# A nanobody against the hydrogenase maturation factor HypA

The nanobody covered a surface of gammaproteobacterial HypA where the N-terminal helix lay beside an exposed strand near the C-terminus. The helix offered aliphatic side chains followed by a polar patch, and the strand offered backbone hydrogen bonds. All structures and outcomes here were computed, with no affinity measurement behind them.

Target sequence: MHEAALTQGLVKILIAEAERHQVERITRVRLKIGKMRAVEPQSMTFCFAAFAAGTLAEDAELVIEALPAVARCQACGNDFEVIKFHFQCALCHSRDVQLIQGDELYIESFDA

Starting nanobody: EVQLVESGGGLVQPGGSLRLSCAASGRTFSSYAMAWYRQAPGKGRELVAGISTSGSTEYADSVKGRFTISRDNAKNTLYLQMNSLRPEDTAVYYCAALSLVDDDDFGPGYIGIAYWGQGTLVTVSS

Co-folded model of the target and the binder:
Amino acid sequence: MHEAALTQGLVKILIAEAERHQVERITRVRLKIGKMRAVEPQSMTFCFAAFAAGTLAEDAELVIEALPAVARCQACGNDFEVIKFHFQCALCHSRDVQLIQGDELYIESFDA
Amino acid sequence: EVQLVESGGGLVQPGGSLRLSCAASGRTFSSYAMAWYRQAPGKGRELVAGISTSGSTEYADSVKGRFTISRDNAKNTLYLQMNSLRPEDTAVYYCAALSLVDDDDFGPGYIGIAYWGQGTLVTVSS
């Protein structure tokens, strides 16, 4: 399961960070998801609740924000937003581009 | 809560060198993967270099052979040696401490949690 595997890893990291900072209970988690991940937020929320059960993150609110996909043209250096997987430079129309943002999946912050 | 403070930025001529430092406060510096990112005006933030908890390094293609990332776990300090600087290297450079699902995956696909410094400005200009 795509969402399940990702969520399991994130919950593991979240718990490790909470222990490192001597936090006993997590009440809210702010999650950023890059649009290139193609992750369904509702599925992530469901998986998170399942993996957080029985941990110090049980019943924590999961707040999800999507990040735009941004690419950099290797021909002219222009940064542009990738929409619907259109990997062509908005200025010079080169297809020689590299993704620089939009494939992340990270915890921005958590509340105790 | 990892607090990161970058230093060593400044104005330098093309072809010059700078060494950036990032002092980490808090506990367990050695447990974090560390990275330098940069953001030029009007541009997205991009990975420059990363160093895993085990010491494995990764570099953006644009800086390979010119920049060297290193860490000193005893001093809780991350470094970036920048040689042969070009005007295109002008940016705010950010130190990041990363707790990653995959310890050496620093690029735009990283999965985990990141703590960021406030950044240090590097200007490469004639």

Residues were numbered sequentially along each chain, not by an antibody scheme. At the start, the binder's CDR3 ran from Pro108 to Gly112 along target Asp103 to Ile107. Binder Tyr32, Ser99 and Tyr115 hydrogen-bonded to target Glu17, and framework Glu46 formed a salt bridge with target Arg72. Each round altered the best design so far, called the parent, and was compared with it.

## CDR3 between the strand and the helix

Round 1 introduced G112L, which was strongly disfavored by the calculation. Binder Gly112 had made backbone hydrogen bonds with target Leu105 and Ile107, whereas the variant could not be placed reliably. Such close pairing probably left no room for a leucine side chain.

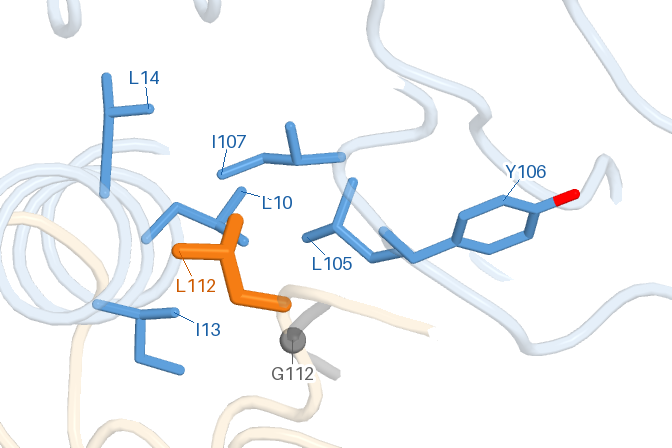
G112L overlaid on the parent's pose near target Leu10, Leu105 and Ile107, with the old side chain gray, the new one orange and target residues blue. Each close-up shows one of several predicted models, with close polar atoms joined by dashes; some don't hold up in repeat predictions, and the text doesn't count them.

In round 2, L100I was predicted to weaken binding. Binder Leu100 had only grazed target Ile13, yet the isomer left the binding mode uncertain. So marginal a contact did not explain the result.

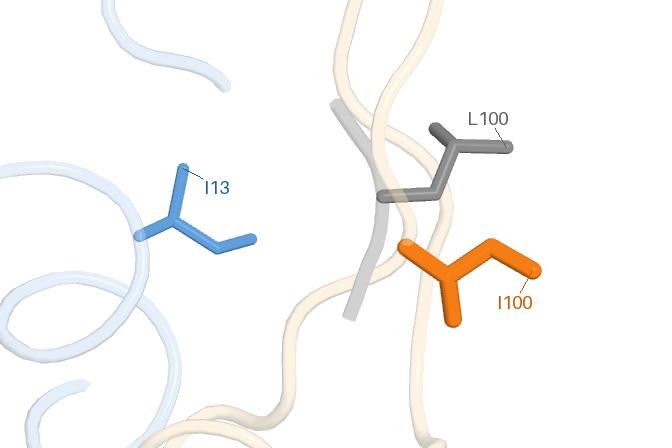
L100I overlaid on the parent's pose beside target Ile13.

The calculation heavily disfavored S99G in round 3. Binder Ser99 had rested against target Glu17 and hydrogen-bonded to it, and with glycine no dependable complex emerged. Besides removing the side chain, the change may have made the base of CDR3 too flexible.

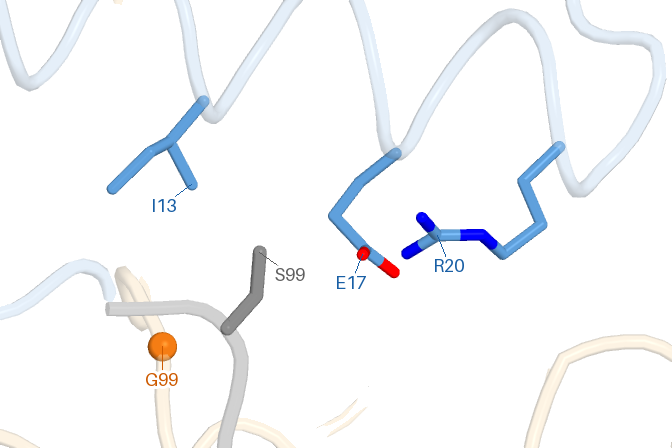
S99G on the parent's pose, with target Ile13, Glu17 and Arg20.

Round 4 combined S99V/P108N/I113Q/A114I and was predicted to weaken binding greatly. In the parent, Pro108 had leaned on target Ile100, and binder Ile113 had bridged target Ile13, Glu17 and Ile107. The variant had no well-defined placement. Polar amides plausibly suited these largely nonpolar contacts poorly, though no single change could be blamed.

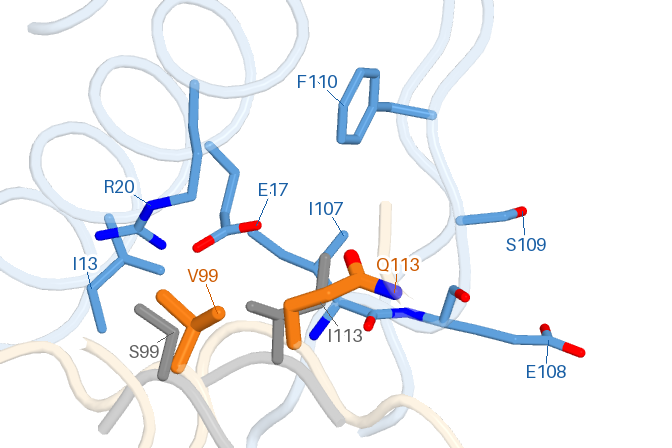
I113Q and S99V on the parent's pose, near target Ile13, Glu17 and Ile107.

Y32F/G109I/Y110R/Y115V, in round 5, was strongly disfavored and yielded no trustworthy complex. It removed the hydroxyls through which binder Tyr32 and Tyr115 had engaged target Glu17, along with the ring that lay against target Tyr106. It also added bulk where binder Gly109 had met target Arg37. Any of these could have contributed.

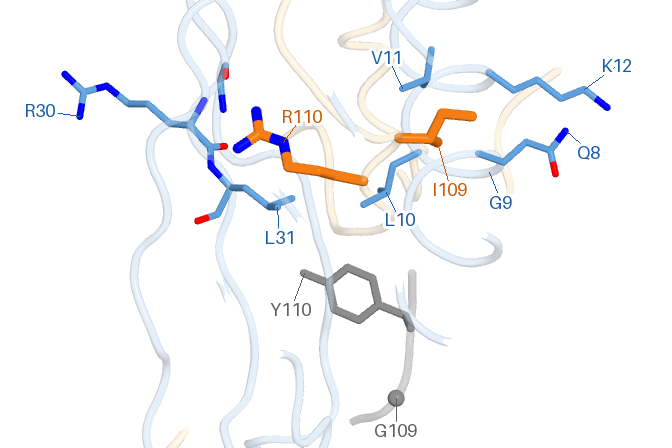
G109I and Y110R on the parent's pose, with target residues including Gln8, Leu10 and Lys12.

Round 6 brought S31T/S99P/V101F/I111V, which was predicted to strengthen binding greatly and became the parent. Binder Thr31, like the serine, only brushed target Arg20. Binder Pro99 still touched target Glu17 but could not hydrogen-bond to it. Binder Phe101 had no consistent partner, where valine had met target Gly9 and Ile13, and binder Val111 kept target Leu105 while giving up Leu10 and Arg37.

The gains lay elsewhere. Binder Tyr32 replaced binder Glu1 as the hydrogen-bond partner of target His21, and framework Arg45 gained hydrogen bonds to target Gln101 and Tyr106. Proline may have stiffened CDR3 and helped the whole domain seat better, but the four changes were not tested separately.

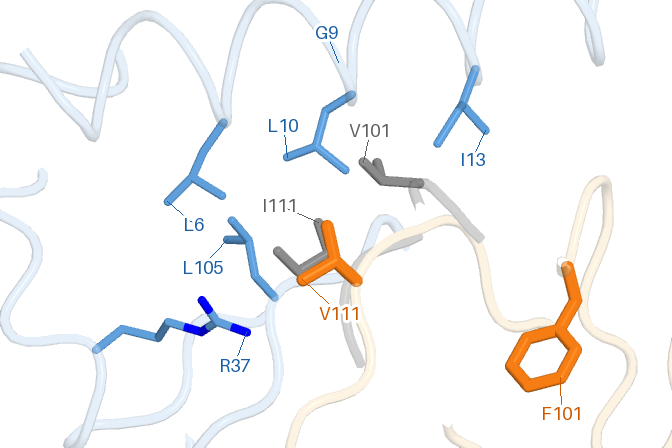
I111V and V101F with target Leu6, Gly9, Leu10, Ile13, Arg37 and Leu105.

## The base of CDR3 and its strand-pairing stretch

In round 7, the calculation strongly disfavored P99S/F101P/G109L/V111I. The parent's Pro99, Gly109 and Val111 had contacted target Glu17, Arg37 and Leu105 respectively, but the variant found no convincing arrangement. Two reversions came with a new proline and the loss of a glycine, so an altered loop shape was a plausible cause.

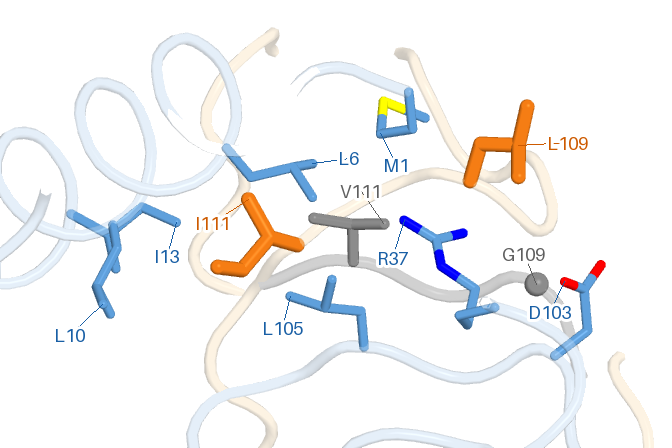
V111I and G109L near target Leu10, Arg37, Asp103 and Leu105.

Round 8 made the single change G109Y, and predicted binding weakened sharply. The backbone of binder Gly109 had hydrogen-bonded to target Arg37; with tyrosine, the complex was no longer reliably defined. Like the earlier variants containing isoleucine or leucine here, this suggested a need for glycine's small size or backbone freedom.

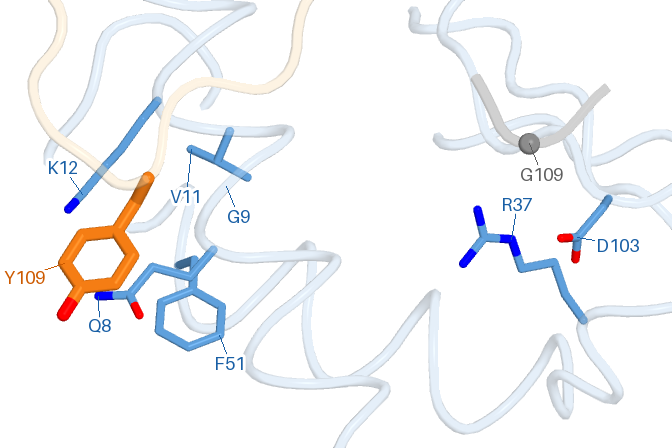
G109Y on the parent's pose, with target residues including Arg37 and Asp103.

L98I followed in round 9 and was heavily disfavored by the calculation. Binder Leu98 had no persistent contact with HypA, so the contacts could not explain why the variant lacked a clear binding mode. Branching nearer the backbone might have disturbed the base of CDR3.

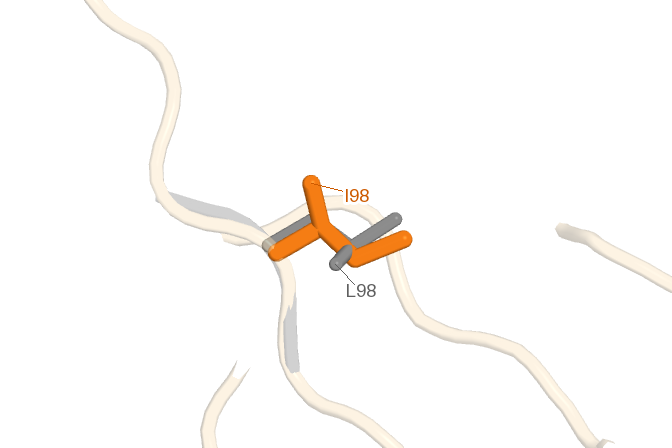
L98I on the parent's pose, with no target residue close enough to draw.

Round 10 introduced Y110F, which was strongly favored by the calculation and carried forward. Binder Phe110 kept the backbone pairing with target Leu105 and the contact with Tyr106, and now also lay against target Glu104. Elsewhere, binder Thr31, Phe101 and Pro108 settled against target Arg20, Gly9 and Leu99 respectively, while binder Pro99 eased away from target Glu17. Only a hydroxyl had been removed. The plain ring perhaps fitted more easily along the aliphatic part of the glutamate, letting the loop adjust around it.

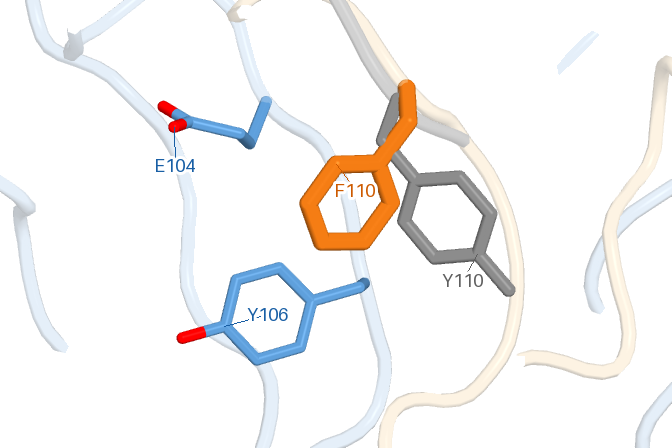
Y110F beside target Glu104 and Tyr106.

With I113V in round 11, binding was predicted to weaken greatly. Binder Ile113 had reached Ile13 and Glu17 on the target helix and Ile107 on the target strand, but the valine variant could not be positioned with confidence. Valine kept the branching and nonpolar character, so the missing carbon was probably needed to span the two elements.

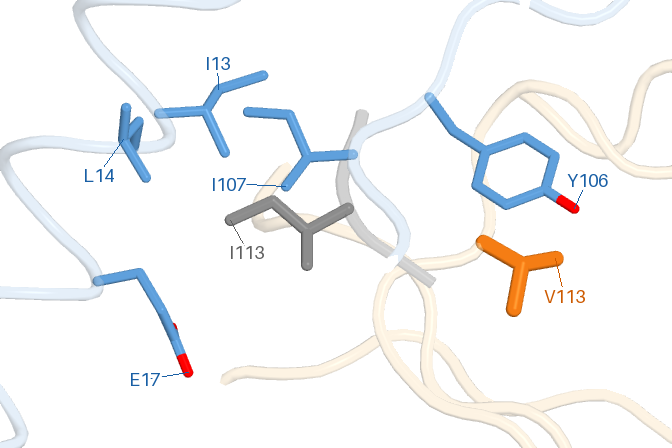
I113V on the parent's pose, among target Ile13, Leu14, Glu17 and Ile107.

The calculation strongly disfavored P108R in round 12. Binder Pro108 had nestled against target Leu99, Ile100 and Gln101 while pairing with the backbone of target Asp103 and Glu104. Arginine retained contact with target Ile100 and hydrogen-bonded to the backbone of target Leu99, but lost the rest. The new bond apparently could not replace a compact ring that held the main chain in position.

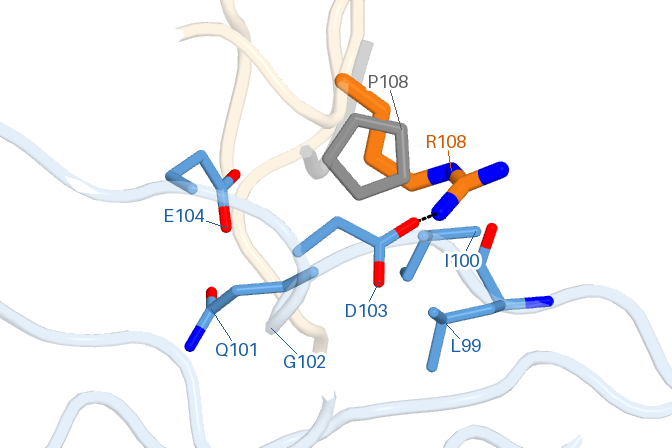
P108R beside the target segment from Leu99 to Glu104.

Round 13, Y32K/F110W/G112L/Y115R, was predicted to weaken binding severely and gave no credible complex. Binder Tyr32 and Tyr115 had both packed against and hydrogen-bonded to target Glu17, and binder Phe110 had lain on target Glu104 and Tyr106. Positive charges might seem suited to Glu17, but G112L had already been strongly disfavored alone, so the other changes could not be judged individually.

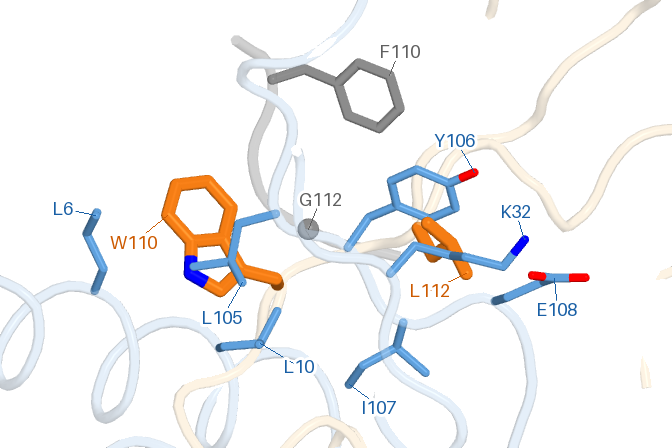
F110W and G112L on the parent's pose, near target Leu105, Tyr106 and Ile107.

In round 14, F101Y/P108N/F110E/V111Y was heavily disfavored, with no reliable placement. In the parent, Phe101 covered target Leu6, Gly9 and Ile13, while binder Pro108, Phe110 and Val111 lined the target's strand and preceding loop. Every change added polarity to these contacts. The new glutamate may also have been repelled by target Glu104, and tyrosine may have crowded target Leu105.

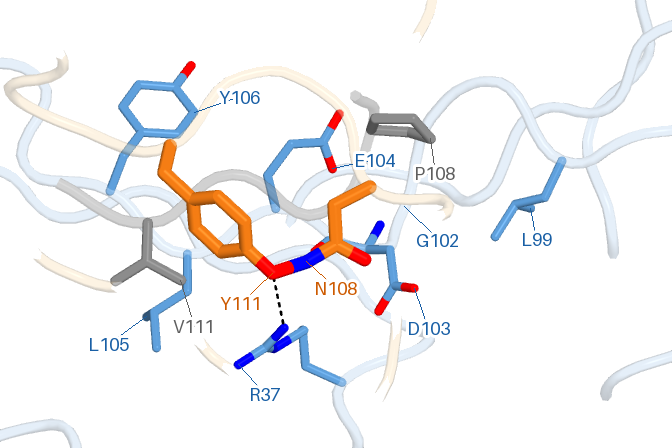
P108N and V111Y with target Arg37, Leu99, Asp103 and Leu105.

## The polar patch and the neighboring strand

Y32Q, in round 15, was predicted to weaken binding. Binder Tyr32 had hydrogen-bonded to target Glu17 and His21, but glutamine held no lasting contact, and binder Thr31 lost its packing against target Arg20. Although able to hydrogen-bond, glutamine probably lacked the ring's reach and rigidity.

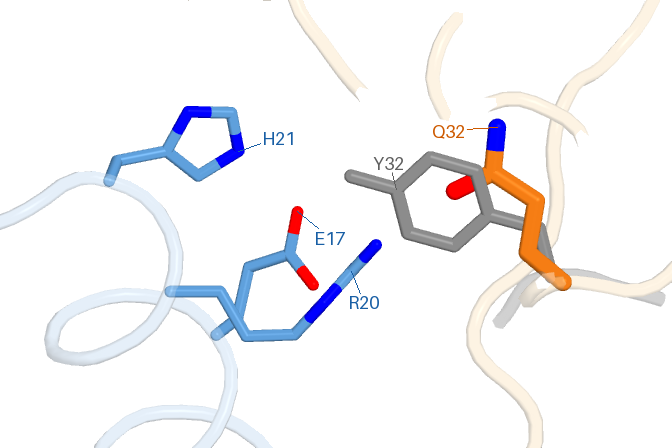
Y32Q facing target Glu17, Arg20 and His21.

Round 16 tested A114H, which the calculation disfavored. Like alanine, histidine touched target Tyr106 and paired with the backbone of target Ile107. However, framework Arg45 lost its hydrogen bonds to target Gln101 and Tyr106, framework Glu46 left target Ile100, and binder Glu1 approached the like-charged target Asp111. Binder Thr31 gained a hydrogen bond to target Arg20, and binder Pro99 regained target Glu17. The larger side chain may have tilted the nanobody toward the helix at the framework's expense.

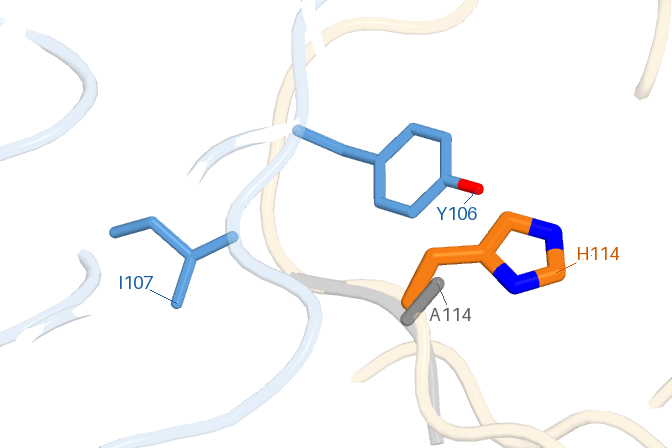
A114H next to target Tyr106 and Ile107.

For Y115Q in round 17, the prediction was much weaker binding. Binder Tyr115 had lain against target Glu17 and hydrogen-bonded to it, whereas the variant's position remained unresolved. As at binder position 32, a flexible amide seemed a poor substitute for a hydroxyl on an aromatic ring.

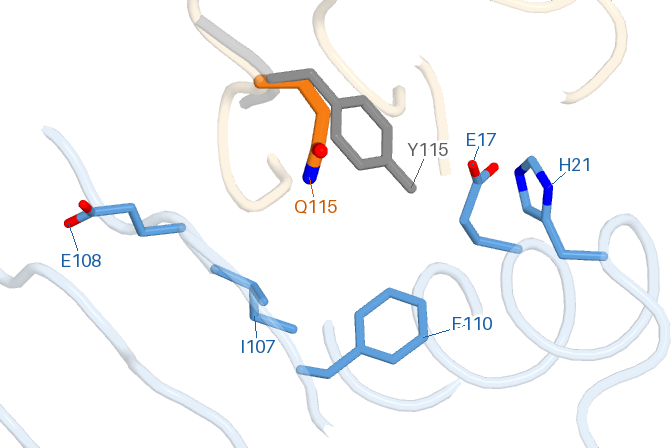
Y115Q on the parent's pose, near target Glu17, His21 and Phe110.

Round 18 combined P99S/F101P/F110Y/V111I and was strongly disfavored by the calculation. Binder Pro101 lost the contacts that phenylalanine had made with target Leu6, Gly9 and Ile13, and binder Ser99 only skimmed target Glu17 and Arg20. Binder Thr31 and Pro108 no longer packed against target Arg20 and Leu99 respectively. Binder Tyr110 kept the parent's contacts, binder Ile111 added target Arg37, and binder Trp116 gained a hydrogen bond to target Tyr106. The lost packing may have outweighed these gains, though no change was isolated.

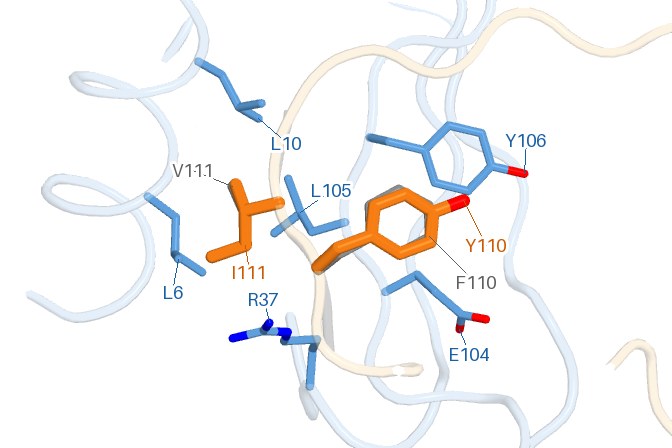
F110Y and V111I with target Arg37, Glu104, Leu105 and Tyr106.

## The whole interface

The best design came from round 10 and carried S31T/S99P/V101F/Y110F/I111V. It had a confidently modelled interface and was predicted to bind much more strongly than the starting nanobody.

Final sequence: EVQLVESGGGLVQPGGSLRLSCAASGRTFSTYAMAWYRQAPGKGRELVAGISTSGSTEYADSVKGRFTISRDNAKNTLYLQMNSLRPEDTAVYYCAALPLFDDDDFGPGFVGIAYWGQGTLVTVSS

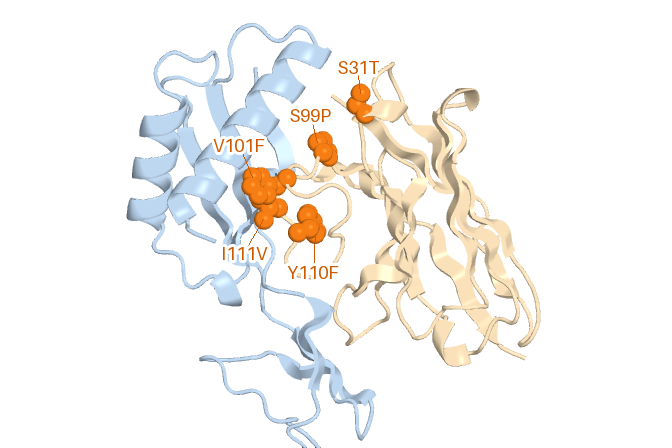
The final complex, with HypA pale blue, the nanobody pale orange and side chains that differ from the start as orange spheres.

The predictions favored a CDR3 whose backbone paired with target Asp103 to Ile107, supported by framework residues Lys43 to Glu46. Along this stretch of the binder, they preferred proline at 108, glycine at 109 and 112, phenylalanine over tyrosine at 110, and alanine over histidine at 114. Against the helix, they favored binder Ile113 reaching across from the strand, with binder Tyr32 and Tyr115 around target Glu17. The binder's Thr31, Pro99, Phe101 and Val111 were supported only as a group.

The changes to avoid, by these calculations, were added bulk at the two glycines, flexible polar side chains in place of the contact rings, and glycine at binder position 99. Even conservative aliphatic swaps at binder Leu98, Leu100 and Ile113 were predicted to weaken binding.